# Fitting a nanobody to 5-formyltetrahydrofolate cyclo-ligase

This site on 5-formyltetrahydrofolate cyclo-ligase places hydrophobic and acidic side chains together on one helix. A binder has to cover the nonpolar surface while leaving the neighboring carboxylates with either water or a polar partner.

Target sequence: MENDKITDVSIYIAGLQATYRPAPDARHTTHWFSTDEVYTAIKNLDPSASITKEQVFLAMIDAGFKFQNRPGASGCDFRWMLQERNQ

Starting nanobody: DVQLVESGGGLVQPGGSLRLSCAASGRTFGIRVMGWFRQAPGKEREFIGAIMWDDGSTYYALSEKGRFTISRDNSKNTLYLQMNSLRPEDTAVYYCAAVERSSGGPGILRIYWGQGTLVTVSS

Backbone model:
Amino acid sequence: MENDKITDVSIYIAGLQATYRPAPDARHTTHWFSTDEVYTAIKNLDPSASITKEQVFLAMIDAGFKFQNRPGASGCDFRWMLQERNQ
Amino acid sequence: DVQLVESGGGLVQPGGSLRLSCAASGRTFGIRVMGWFRQAPGKEREFIGAIMWDDGSTYYALSEKGRFTISRDNSKNTLYLQMNSLRPEDTAVYYCAAVERSSGGPGILRIYWGQGTLVTVSS
């Protein structure tokens, strides 16, 4: 039973957006992050964050990031398409 | 607060179809995203797909492979999941989720979950 309230996962996504913008497609993608990698990065920055991978997924969609299978991958290699803002 | 109620689950034979519904009530004006997840016994919760509430853009996990379609009816604040060509591995509790912002812009983001509806695919 998860009685932990959804804290403001959007603050962590906003932190990501300081460096990366949503890439419009694979050609503009400078970084391919899995949902697990985003979750892990948040937990590394704030181990006490009360978040789940599902919450991270939904917050990434809400922020405008796109999620698709990485070109050339087989199976389930879905990644977020991030574009470094200086590019 | 937002309340989500899933319905439409049940027993279906392999190859069959089901349409799940998720009715949202309460402070629905702030909903930005709704989506479907499922959890099979002994497995982690799995993303199925989501829809942006404002423009209807959809996002699907690879595992759906064109068998599942997400749609919405904004006038009823209802999310749908059409499932076709069902297989025993689709047996799971299906959950609806909604993303809501309690204030405009990048304010507080809240995520609500329904209680789930059981889908059993068995011959």

Every structure and binding change here is computed for the variant in question, not measured. Numbering is sequential along each chain and follows no antibody scheme.

Initially, binder V33, F37, F47, Y59, V99 and I111 cover the patch formed by target F57, L58 and I61, while binder R32 and R101 form salt bridges with target D62. Each design mutates the best design so far, and residues belong to the binder unless marked as the target's.

## 1. V99I/I111L

V99I/I111L comes out behind the starting nanobody in the prediction. Both original CDR3 residues lie against target L58, with V99 also touching target D62 and I111 target Q55. The mutations preserve hydrophobicity, so shape may matter, but the variant has no reliable pose to show how.

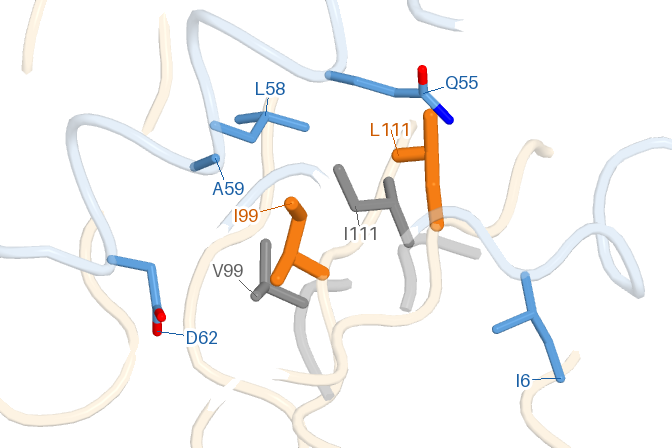
V99I/I111L near target Q55, L58 and D62, with old side chains gray, new ones orange and target residues blue. These views use one predicted model apiece and draw its polar contacts as dashes; a bond that most other predictions lack is treated as absent in the text.

## 2. V99Q/R101P

Predicted affinity decreases with V99Q/R101P. Glutamine brings a polar amide to the position beside target L58, while proline removes a salt bridge to target D62 and constrains CDR3. Either could contribute, and the new binding geometry is uncertain.

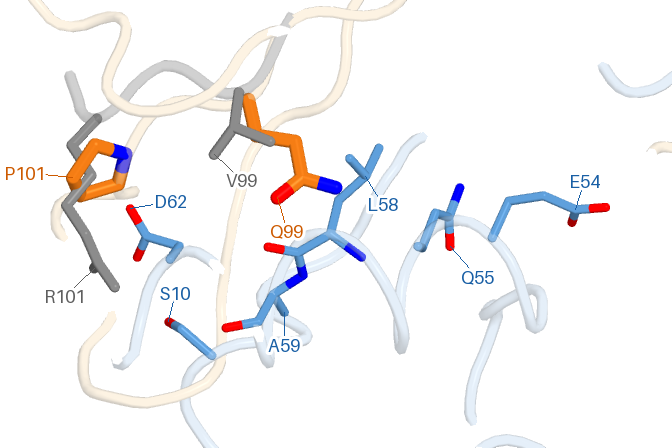
V99Q/R101P laid onto the earlier pose, near target L58 and D62.

## 3. A50W/L109H

A50W/L109H is expected to hurt. In CDR2, A50 only grazes target I61, and tryptophan may need more room than is available. Histidine makes position 109 more polar where leucine meets target S10, A59 and D62. Neither explanation can be checked against a dependable pose.

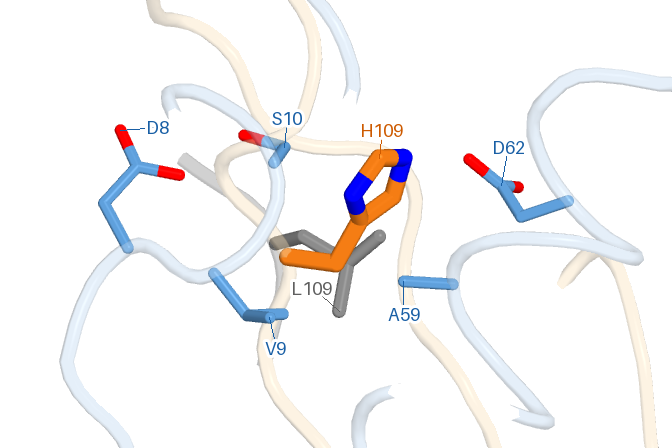
L109H laid onto the earlier pose, near target S10, A59 and D62.

## 4. V99T/E100R

With V99T/E100R, predicted affinity rises sharply, making this the best design so far. Threonine keeps valine's contact with target L58 and adds a hydrogen bond to target D62, a plausible match for this mixed surface. Position 100 has no steady contact before or after, although reversing its charge could suit an acidic site. Elsewhere, F47 gains target F67, W113 gains target L58, and L62 leaves target F78. Both mutations carry forward.

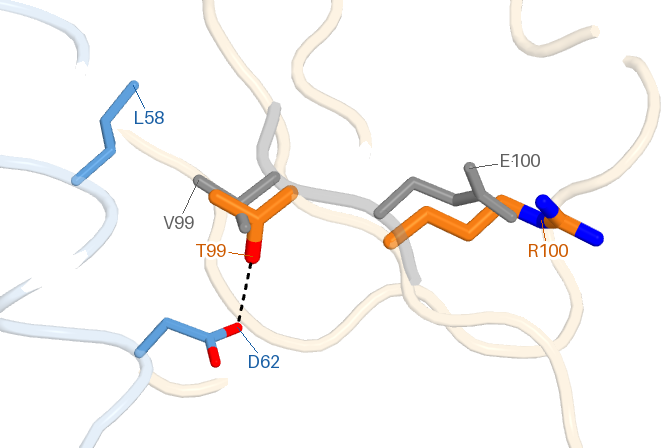
V99T/E100R with target L58 and D62.

## 5. T99R/I111Y

T99R/I111Y brings a large predicted loss. It replaces threonine, with its hydrogen bond to target D62, and enlarges two side chains that touch target L58. Crowding may outweigh any attraction between arginine and the carboxylate, though the new contacts are unresolved.

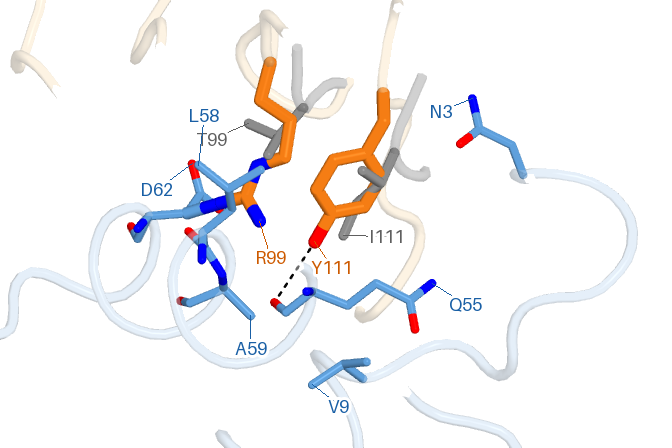
T99R/I111Y near target Q55, L58 and D62.

## 6. Y59D/R101N

Predicted affinity falls steeply for Y59D/R101N. In CDR2, Y59 rests against target I61, K66 and F67, whereas the short aspartate only skims the last two. N101 also gives up arginine's salt bridge to target D62. New contacts elsewhere, including F37 with target F57, apparently fail to compensate.

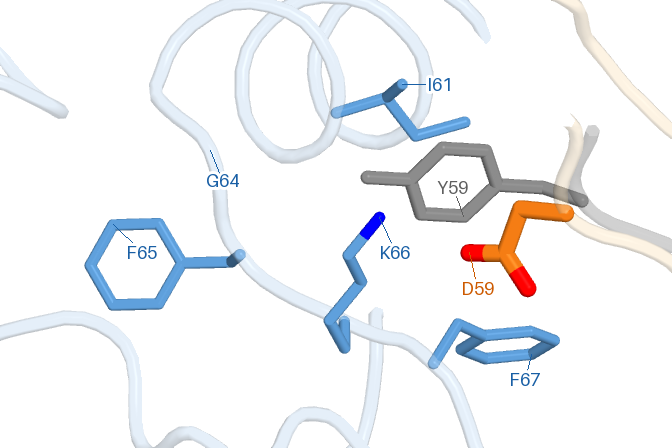
Y59D beside target I61, K66 and F67.

## 7. A97R/I111A

A97R/I111A comes out far behind in the prediction. A97 sits at the edge of target L58, where a long, charged residue may fit poorly. Alanine at 111 removes much of the side chain covering target Q55 and L58. No trustworthy complex emerges to separate these effects.

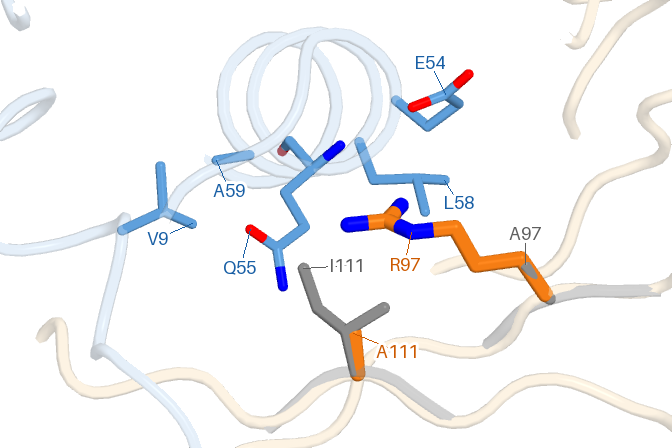
A97R/I111A laid onto the earlier pose, near target Q55 and L58.

## 8. R32L/R101N

R32L/R101N is expected to hurt considerably. These arginines, in CDR1 and CDR3, supply the salt bridges to target D62, and R32 also hydrogen bonds to its backbone. The variant cannot be placed reliably, but leaving that carboxylate without a positive partner is a plausible cost.

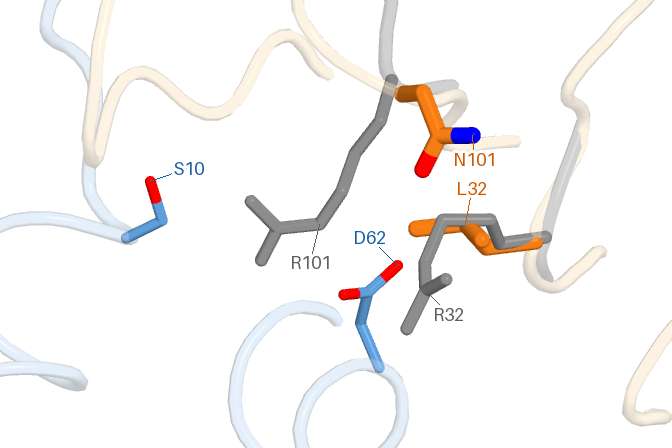
R32L/R101N laid onto the earlier pose, with target S10 and D62.

## 9. V33W/Y112N

For V33W/Y112N, predicted affinity decreases greatly. The compact V33 of CDR1 sits against target I61 and D62, while Y112 has no persistent target contact. Tryptophan may crowd the helix, or losing tyrosine may unsettle CDR3; the uncertain pose leaves both possible.

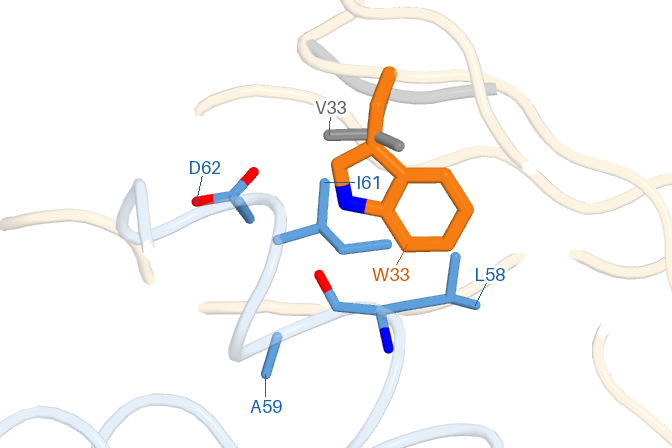
V33W laid onto the earlier pose, near target I61 and D62.

## 10. V33I/T99V

V33I/T99V produces a large predicted loss. I33 still touches target I61 and D62, and V99 retains target L58 but cannot make threonine's hydrogen bond to target D62. F47 also loses target I61 and F67, and Y59 loses target K66, suggesting that these small mutations together shift the wider interface.

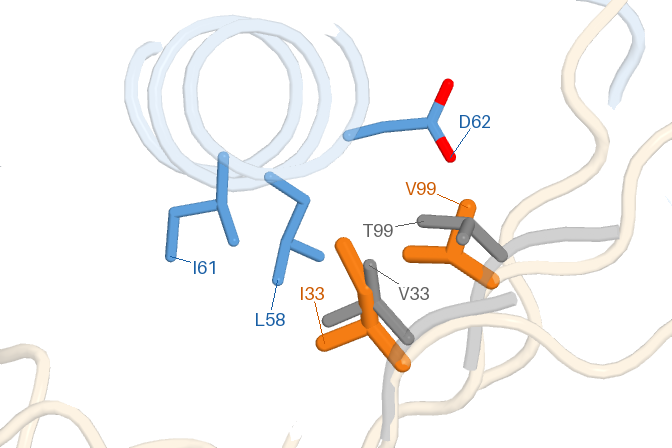
V33I/T99V with target L58, I61 and D62.

## 11. M52R/T99L

Predicted affinity increases with M52R/T99L, and both mutations join the best design so far. Where M52 of CDR2 hardly reaches target I61, arginine lies against it and hydrogen bonds to the backbone of target I61 and D62. Carbonyls near a helix end are natural partners for its positive group.

L99 trades threonine's hydrogen bond for packing against target D62 and keeps target L58. L109 gains a backbone hydrogen bond with target V9, while R101's salt bridge and R32's bond to the backbone of target D62 disappear. Neither mutation can be credited alone.

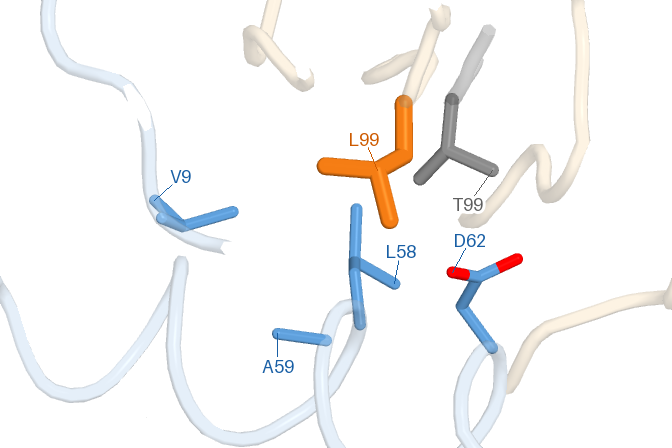
T99L near target L58, A59 and D62.

## 12. Y59K/R110P

Y59K/R110P falls far behind the new best in the prediction. Lysine replaces a tyrosine that covers target I61 and F67 and hydrogen bonds to target K66, potentially bringing like charges together. Proline replaces an arginine touching target I6 and may distort CDR3. The resulting arrangement is uncertain.

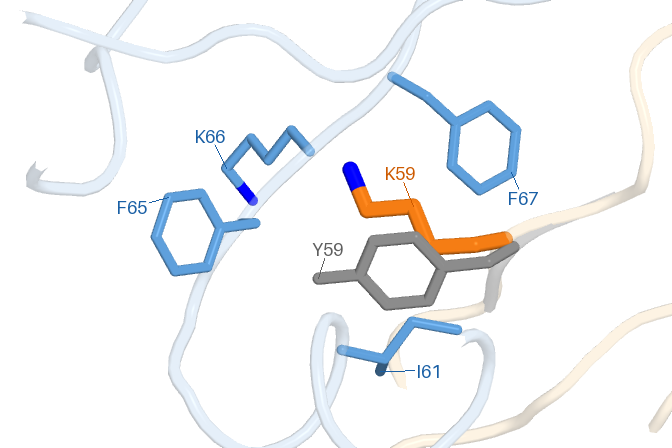
Y59K laid onto the earlier pose, near target I61, K66 and F67.

## 13. L99E/Y112S

With L99E/Y112S, predicted affinity falls sharply. Glutamate keeps leucine's contacts and hydrogen bonds to the backbone of target A59, but its charge sits close to target D62, probably causing repulsion. S112 brushes target N3, where tyrosine has no steady contact. L109 also loses its backbone hydrogen bonds with target D8 and V9.

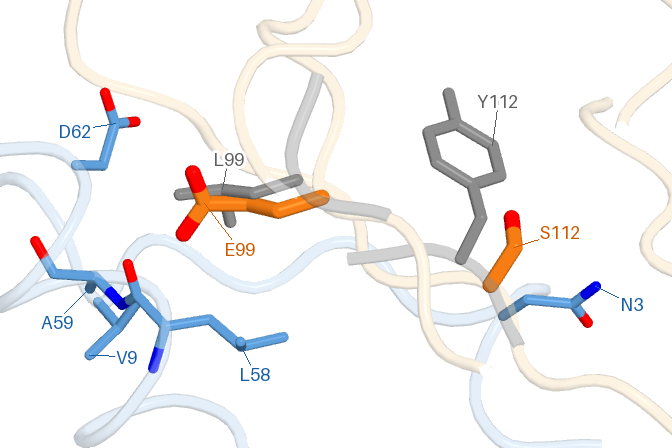
L99E/Y112S with target N3, A59 and D62.

## 14. G107P/L109I

G107P/L109I is expected to hurt. I109 keeps target S10 but loses leucine's packing with target V9 and the bonds to target D8 and V9. Position 107 merely exchanges a glancing contact with target D8 for one with target S10. Proline and beta-branched isoleucine both restrict the backbone, which may spoil the loop's fit.

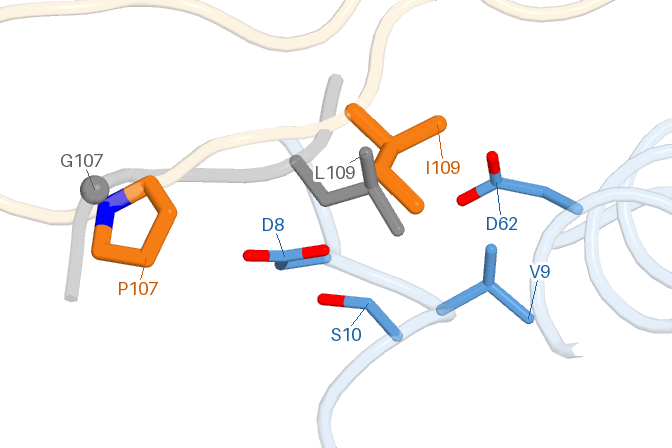
G107P/L109I beside target D8, V9 and S10.

## 15. R52Q/L109K

A large predicted loss follows R52Q/L109K. Glutamine scarcely reaches target I61 and loses arginine's bonds to the helix backbone. K109 leaves target D8, V9 and S10 for a salt bridge with target D62. That new charge pair appears insufficient to replace what is lost.

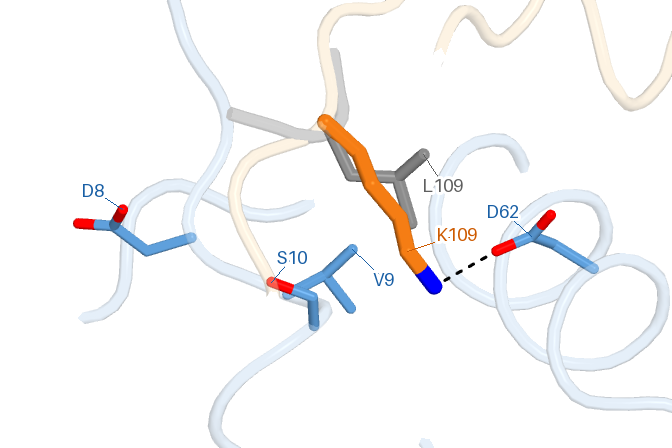
L109K with target D8, V9, S10 and D62.

## 16. R52M/Y112T

R52M/Y112T greatly decreases predicted affinity. Methionine touches target I61 and D62 but cannot donate arginine's hydrogen bonds. Position 112 still lacks a steady contact, yet L109 loses its bonds to target D8 and V9. The result fits a role for R52, though an indirect effect of T112 remains possible.

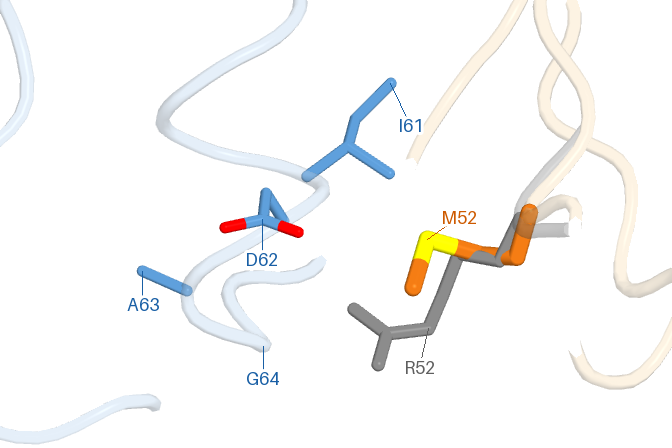
R52M beside target I61 and D62.

## 17. R52I/Y59I

R52I/Y59I comes out far behind in the prediction. Isoleucine can reproduce neither R52's hydrogen bonds to target I61 and D62 nor Y59's bond to target K66 and aromatic contact with target F67. Hydrophobicity alone seems inadequate here, although no reliable pose supports the details.

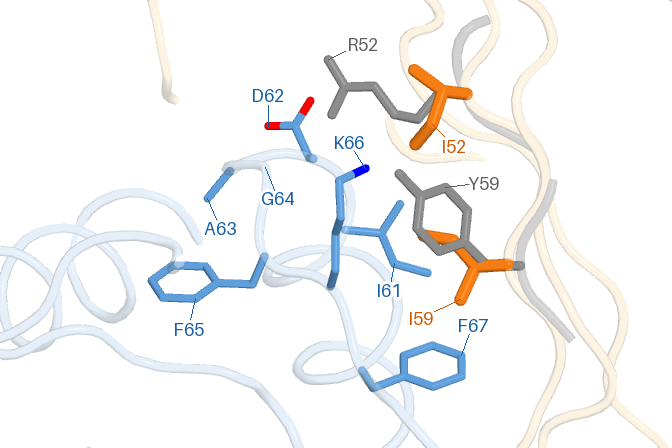
R52I/Y59I laid onto the earlier pose, near target I61, D62, K66 and F67.

## 18. W53I/I111L

W53I/I111L gives a large predicted gain, and both mutations are kept. Position 53 in CDR2 has no steady target contact in either form. L111 touches target E54 and Q55, where isoleucine touches target Q55 and L58. Framework E44 gains target S74 and G75, and E46 gains target G75, while R45 leaves target E54 and L109 loses its bond with target V9.

The nanobody appears to settle differently, but the local contacts do not explain the gain. I111L also occurs in the first design, a predicted loss, so its value may depend on the accompanying residues.

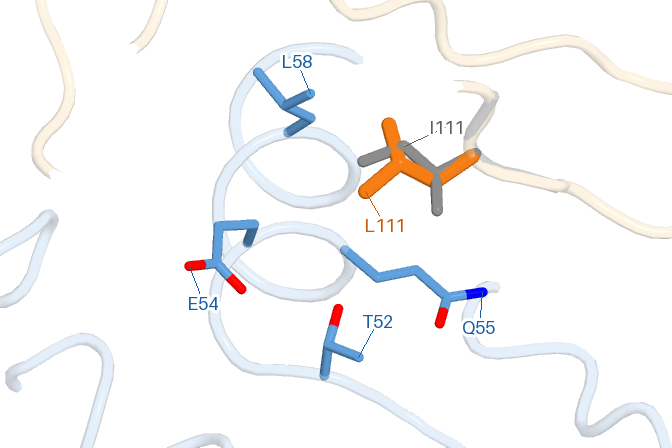
I111L with the old binder laid onto the new pose, near target E54, Q55 and L58.

## What the predictions favor

The best design overall is design 18, which carries M52R/W53I/V99L/E100R/I111L and comes out far ahead of the start in the prediction.

Final sequence: DVQLVESGGGLVQPGGSLRLSCAASGRTFGIRVMGWFRQAPGKEREFIGAIRIDDGSTYYALSEKGRFTISRDNSKNTLYLQMNSLRPEDTAVYYCAALRRSSGGPGILRLYWGQGTLVTVSS

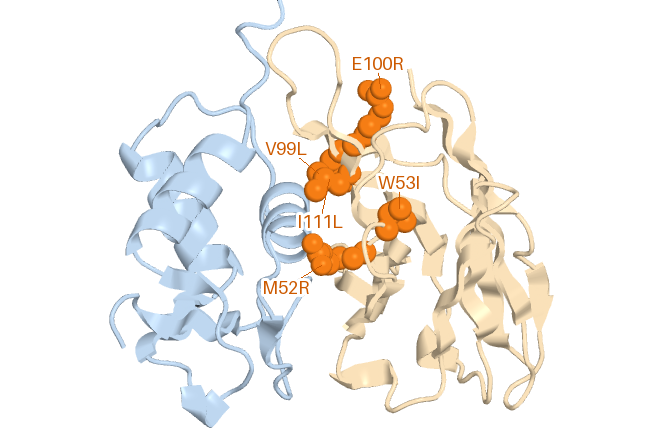
The final complex, with the target pale blue, the binder pale orange and side chains that differ from the start as orange spheres.

The predictions favor hydrophobic coverage of the target helix, with positive partners at its end. In the confidently modelled final interface, R32 pairs with target D62 and R52 hydrogen bonds to the backbone of target I61 and D62. Compact V33 and aromatic F37, F47 and Y59 cover target F57, L58, I61 and F67. Leucine or threonine at 99 appears in the predicted gains, alongside a medium-sized aliphatic residue at 111.

On one flank, I108 and L109 engage the target segment from I6 to S10, with leucine favored at 109. On the other, framework E44, F47, Y60 and L62 meet the target loop from N69 to F78.

The predictions argue against charge at 99, extra bulk at 33, proline in CDR3, and replacing R32, R52, Y59 or L109. Because every design changes a pair of residues, these preferences for individual positions remain inferences.